# Fitting a minibinder to a DUF2141 domain

A phenylalanine, set in a loop between a leucine and a glycine, is the most distinctive residue at this site on the DUF2141 domain-containing protein from Rhodomicrobium. The starting binder was a helical miniprotein of 92 residues.

Target: MSVRILPAAAAAFLGCGLASAAAAADLTIAIDGLRSDKGEVKLCVFSAETSNKAAFPDCVTGRPVKQGSAVIRGGKVVVTYSSLKPGVYAVASIHDENGDGKLGTNLVGIPTEGIGVSNNPTLFGKPDFAKSAFEIAGNTRIAITAKYFF

Starting binder: MLKELLDKKLDEYAELAKKANYGFFGPPGSLYTIALDALADPELDFSYFETEEEFREVLRFIFRRFLKLSDEEIEEIVKSFDFEDYKEFVEQ

Every structure and outcome here was computed, and none was measured at the bench. Each mutant was built on the best design so far, the template, and compared with it.

## L to R at position 69, Q to N at position 92

Neither binder loop residue had assignable contacts, because the starting design could not be placed reliably. The swaps had a neutral influence on predicted binding. The mutant could not be placed either, so the template stayed.

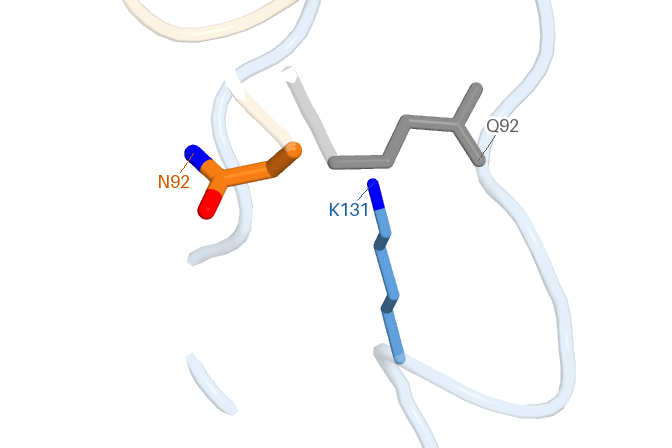
Q to N at position 92 is shown near target K131, with the old side chain gray, the new one orange and target residues blue. The close-ups each come from a single predicted structure, whose polar contacts are dashed; the description keeps to bonds found in a majority of the models.

## L to V at position 36, K to S at position 79, Q to E at position 92

The old residues, in binder helix 2, helix 4 and the tail, again had no known partners. This variant gained a great deal of predicted affinity and became the template. In the pose that emerged, V36 lay against target G125, E92 formed a salt bridge with target K131, and S79 made no lasting contact. A compact valine may suit the close approach to a glycine, but no swap could be credited alone.

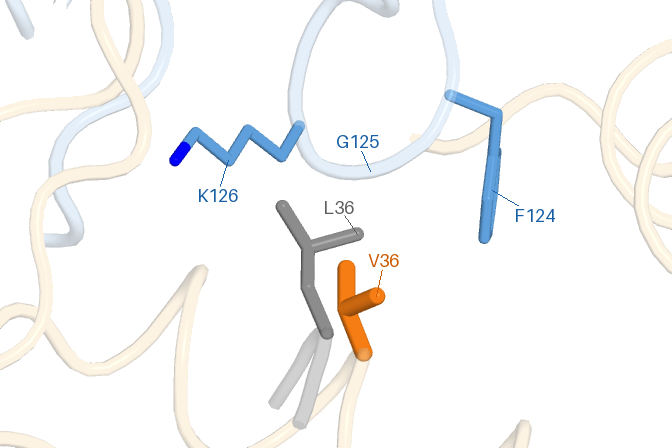
L to V at position 36 is shown with target F124, G125 and K126.

## F to Y at position 63, L to F at position 69, D to S at position 82

Binder F63 rested on target V108, while L69 grazed target L107 and D82 grazed target F124. For predicted binding, the combination was very harmful. No dependable pose remained to show which swap was responsible.

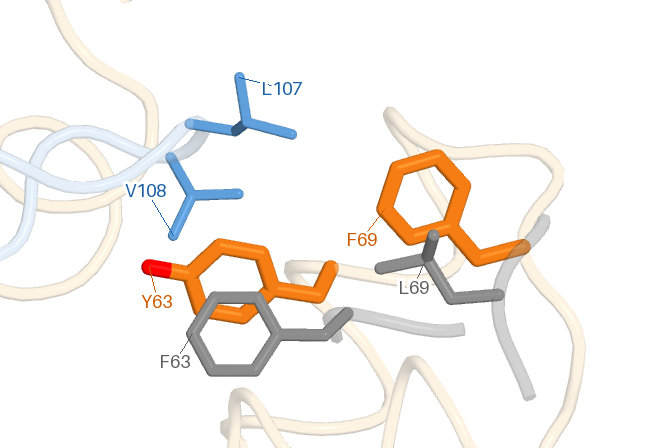
F to Y at position 63 and L to F at position 69 are shown with target L107 and V108.

## N to P at position 21, Y to R at position 22, F to M at position 24

In this binder loop, N21 brushed target D58 and K126, and Y22 lay on target G125 and K126. F24 nestled among target P57, I94, L103, I115, V117 and P127. The predicted outcome was a loss.

P21 now met target T61, R22 skimmed D58, and M24 shifted to C59, A92 and I94. Binder F25 moved into F24's former place, leaving target P111 and F149, and binder G26 lost its backbone hydrogen bond to target G109. Removing the rings had probably unsettled the whole loop.

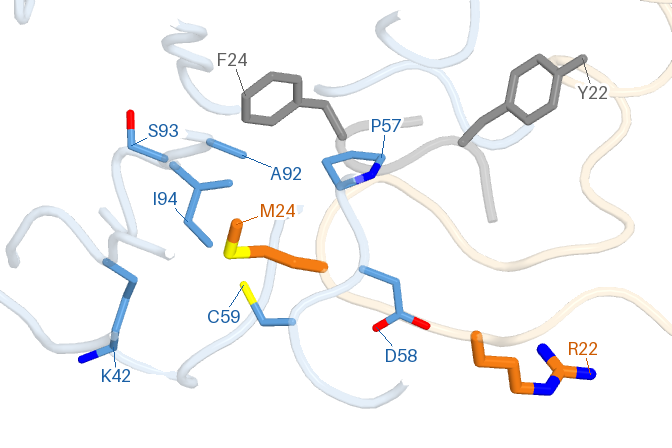
F to M at position 24 and Y to R at position 22 are shown near target P57, D58, C59 and I94, with the old binder laid onto the new pose.

## T to Q at position 33, S to G at position 80

Binder T33, in helix 2, had no steady partner, and S80, in helix 4, leaned on target I110 and F150. Modelled engagement of the target intensified, and this mutant became the template.

Q33 hydrogen-bonded to the backbone of target K126, while G80 only skirted I110, F149 and F150. Binder F25 picked up target G125 and K126, and Y32 picked up G109, although Y22 and F24 shed some packing. Glutamine's reach and the room left by glycine could each have helped.

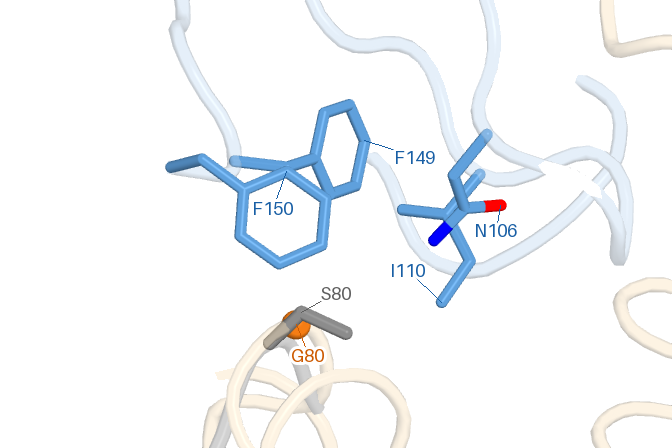
S to G at position 80 is shown with target N106, I110, F149 and F150.

## Q to N at position 33, Y to F at position 86, E to Q at position 92

Binder Q33 bonded to the target K126 backbone, Y86 sat against target F124, and E92 engaged target T122 and K131. The variant kept its predicted affinity, and the template stood. F86 still covered F124 and Q92 still bonded to T122, but the K126 bond and K131 salt bridge disappeared. Neither seemed essential, nor did the tyrosine hydroxyl.

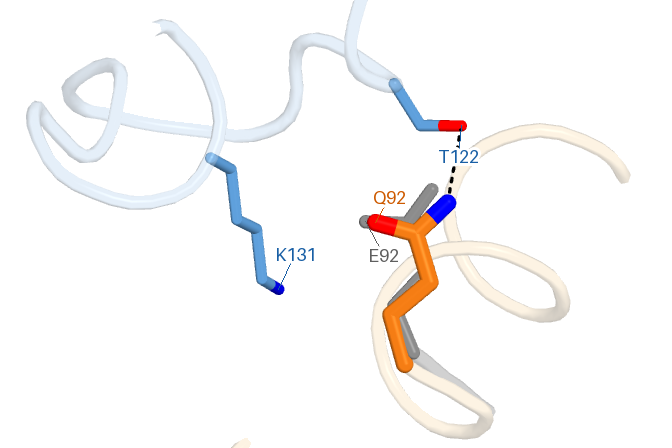
E to Q at position 92 is shown with target T122 and K131.

## Y to A at position 32, F to W at position 89

Binder Y32 shared a backbone hydrogen bond with target V108, covered G109 through P111, and both touched and bonded to G125. Binder F89, in helix 5, met target F124. For predicted binding, the pair was inconsequential and was not retained.

A32 kept the backbone bond but touched only V108, while W89 spread across target T122 and F124. Either the tyrosine ring was dispensable or the larger tryptophan made up for it.

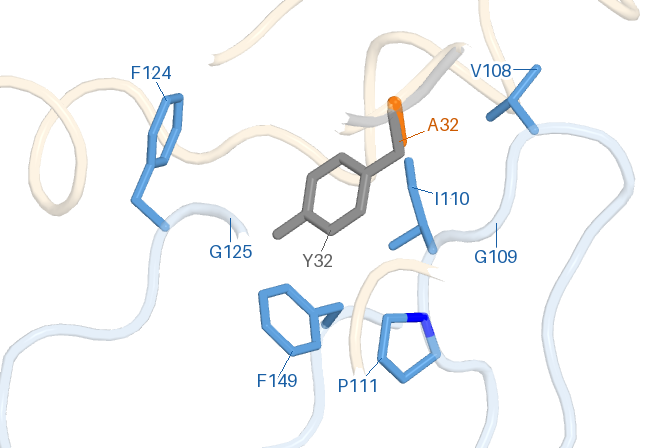
Y to A at position 32 is shown with target V108 through P111, F124, G125 and F149.

## N to V at position 21, Y to H at position 86

Binder N21 just reached target T61, and Y86, in helix 5, packed against target F124. The computed outcome was a large loss, with no reliable pose. Since phenylalanine had been tolerated at 86, the smaller, more polar histidine may have been a poor partner for F124, though the valine could also have been responsible.

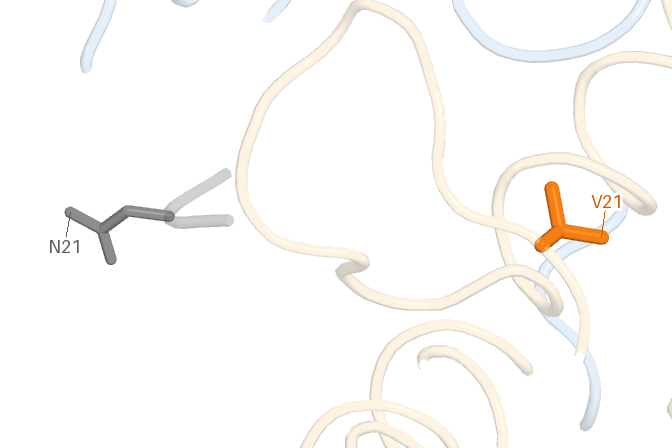
N to V at position 21 is shown with the mutant laid onto the earlier pose and no target residue close enough to draw.

## F to W at position 24, V to A at position 58, G to S at position 80

Binder F24 contacted target P57 and I94, V58 in helix 3 had no steady partner, and G80 skirted target I110, F149 and F150. Predicted engagement waned.

W24 added target A92 and S93, S80 pressed on target F150, and A58 stayed clear, but binder L39 slipped off target F124. The added bulk may have nudged the binder aside, and serine at 80 again accompanied the poorer result.

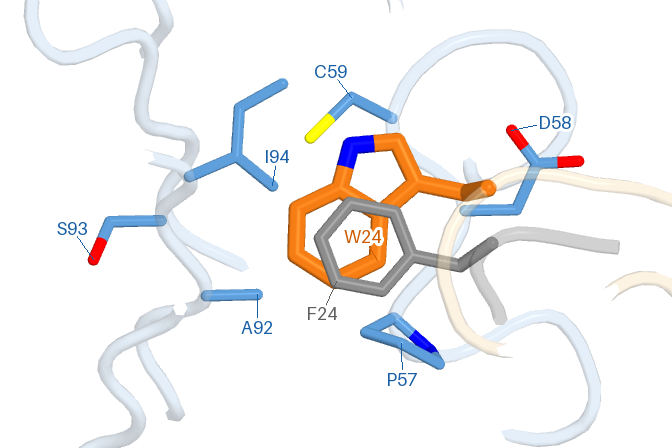
F to W at position 24 is shown with target P57 through C59 and A92 through I94.

## Y to E at position 22, D to K at position 85

Binder Y22 grazed target K126, while D85, in helix 5, touched target T122 and formed a salt bridge with K147. The swaps strongly disfavored predicted binding, leaving no trustworthy pose. A lysine facing K147 would replace attraction with repulsion, a plausible cause, though not an isolated one.

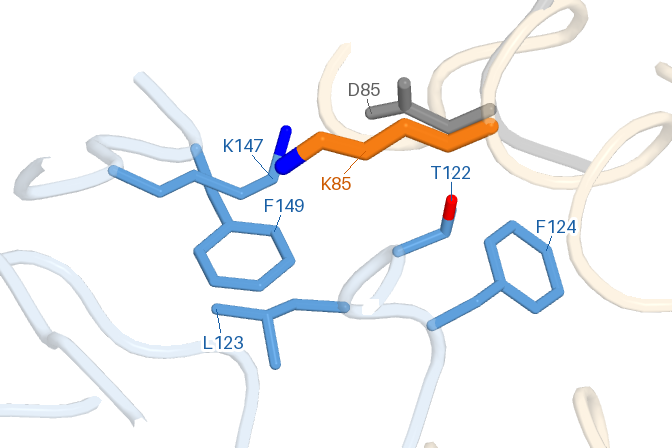
D to K at position 85 is shown near target T122, F124 and K147, with the mutant laid onto the earlier pose.

## Y to F at position 22, V to I at position 36, L to A at position 67

Binder Y22 brushed target K126, V36 rested on target F124 and G125, and L67, in a loop, met target L107. The variant lost much of its predicted affinity. I36 kept valine's partners, while F22 and A67 had none. Crowding at 36 or lost cover over L107 might have contributed, but these modest changes did not explain so large a drop.

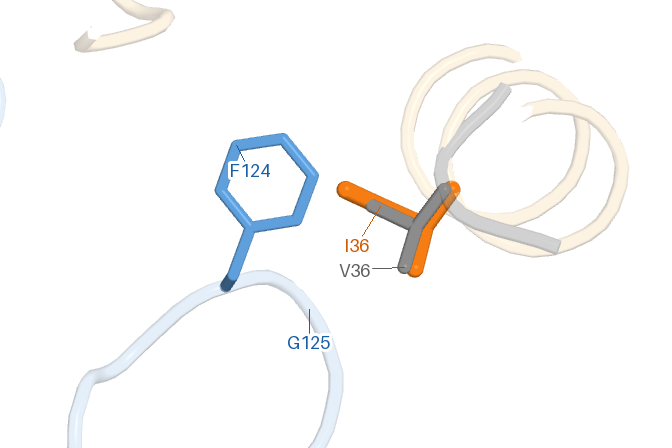
V to I at position 36 is shown with target F124 and G125.

## F to L at position 24, D to K at position 85

Binder F24 lay on target P57 and I94, and D85 touched target T122 and paired with K147. For predicted binding, the swaps were severely harmful, and the mutant could not be placed. Lysine at 85 had now accompanied the same collapse with different partners, strengthening the case for repulsion without clearing the leucine.

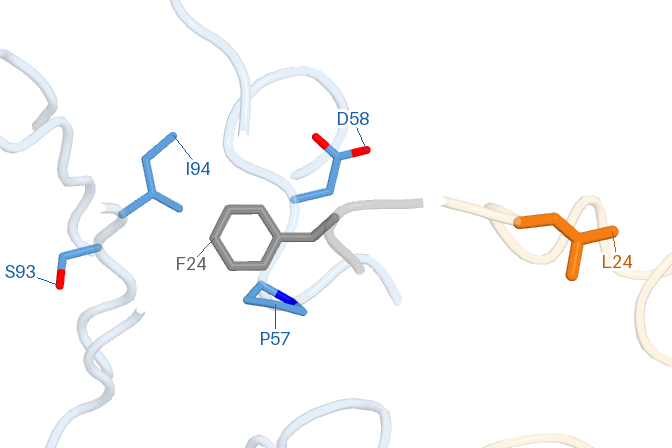
F to L at position 24 is shown near target P57, D58, S93 and I94, with the mutant laid onto the earlier pose.

## Y to L at position 32, I to F at position 77

Binder Y32 spanned target V108 through P111 and G125, and I77, in helix 4, touched target V108. The predicted outcome was a heavy loss.

L32 kept the backbone bond to V108 but gave up P111 and G125, while F77 extended over target N106 through V108. Binder Q33, L67 and E92 lost contacts with target K126, L107 and T122, respectively. Because alanine had been tolerated at 32, I suspected the bulky F77 of shifting the binder, although leucine's branched shape could also have interfered.

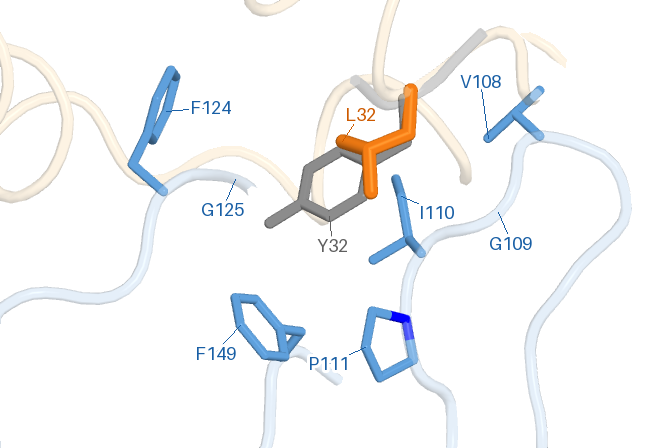
Y to L at position 32 is shown with target V108 through P111, F124, G125 and F149.

## Y to N at position 22, E to H at position 88, F to Y at position 89

Binder Y22 skimmed target K126, E88 hydrogen-bonded to target T122, and F89 met target F124. Modelled engagement persisted essentially unchanged, so the template stayed.

N22 made no steady contact, H88 touched T122 without the bond, and Y89 remained on F124. Binder F25 left target G125 and K126. Position 89 apparently accepted various aromatic rings, and 22 did not strictly need one.

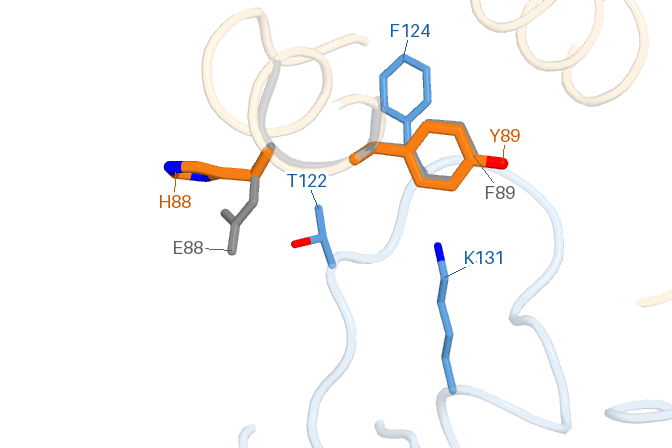
F to Y at position 89 and E to H at position 88 are shown with target T122, F124 and K131.

## Y to Q at position 22, S to F at position 30, V to Q at position 36

Binder Y22 lightly touched target K126, S30 grazed target V108 and G109, and V36 sat on target F124 and G125. The swaps strongly disfavored predicted binding, and no reliable pose survived. With asparagine tolerated at 22, the likelier causes were a big ring at 30 or a long polar side chain against F124.

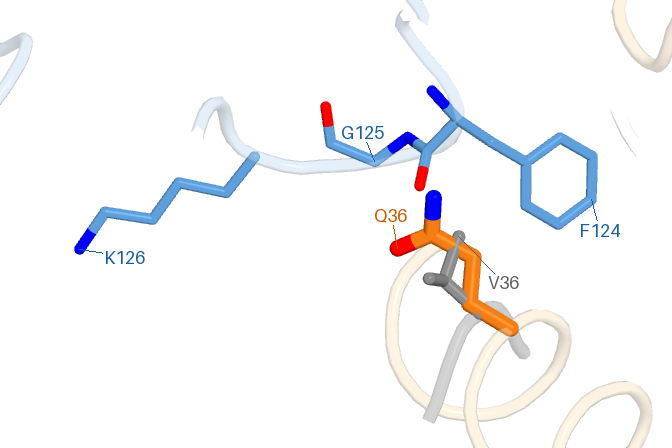
V to Q at position 36 is shown with target F124, G125 and K126.

## D to E at position 11, P to N at position 28, F to Y at position 63

Binder D11, in helix 1, and P28, in a loop, had no steady partners, while F63 rested on target V108. The variant gained predicted affinity and became the template.

N28 hydrogen-bonded to the backbone of target L107, Y63 stayed on V108, and E11 remained clear. Binder F25 gained a backbone hydrogen bond to target T105 and contact with G109 while leaving P127, and binder L69 replaced L67 on L107. Exchanging proline for a flexible hydrogen-bond donor probably let the loop settle, though that swap was never tested alone. Tyrosine at 63 was evidently tolerable here, despite its presence in an earlier loss.

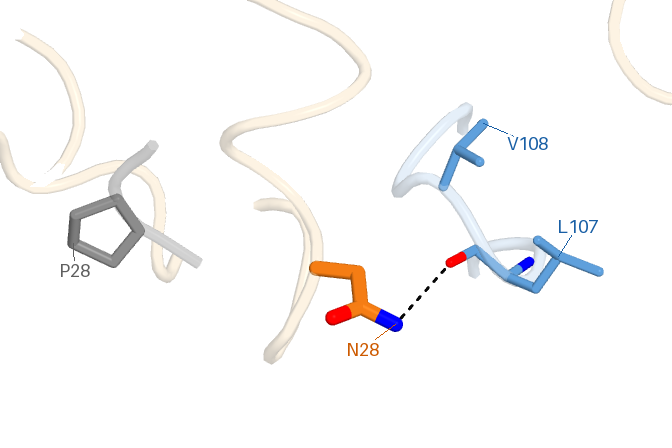
P to N at position 28 is shown with target L107 and V108, with the old binder laid onto the new pose.

## What this target wants

That last mutant was the best overall, with a confidently modelled interface and far better predicted binding than the start. It carried E11, N28, Q33, V36, Y63, S79, G80 and E92.

Final binder: MLKELLDKKLEEYAELAKKANYGFFGPNGSLYQIAVDALADPELDFSYFETEEEFREVLRFIYRRFLKLSDEEIEEIVSGFDFEDYKEFVEE

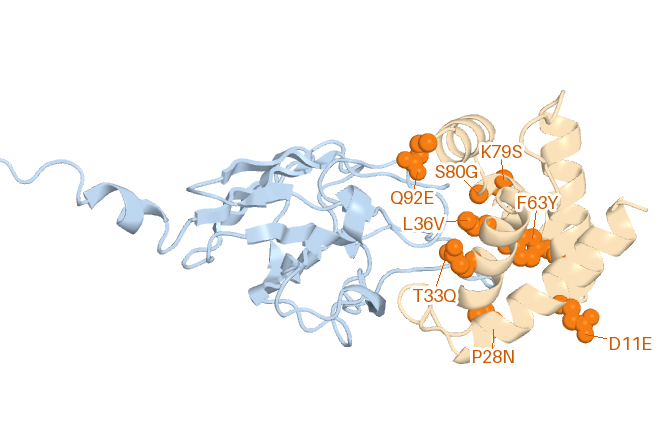
The final complex is shown with the target pale blue, the binder pale orange and side chains that differ from the start as orange spheres.

The predictions favored a hydrophobic cradle around target F124, built from binder V36, L39, F55, F81, Y86 and F89, with a compact side chain at 36 and aromatic rings at 86 and 89. Target L107 and V108 were covered by binder L31, Y63, L69 and I77. Binder F24 fitted the patch around target P57 and I94, and F25 lay against target G109, P111, G125 and K126.

Among polar contacts, the models favored an acid at binder position 85 facing target K147, and hydrogen bonds to the target's loop backbone from binder F25, N28, Y32 and Q33. The side-chain bonds from 33, 88 and 92 appeared negotiable.

The clearest thing to avoid was lysine at 85. The predictions also leaned against replacing F24, histidine at 86, and extra bulk at 30, 36, 77 or 80, though each of these was tested only alongside other swaps.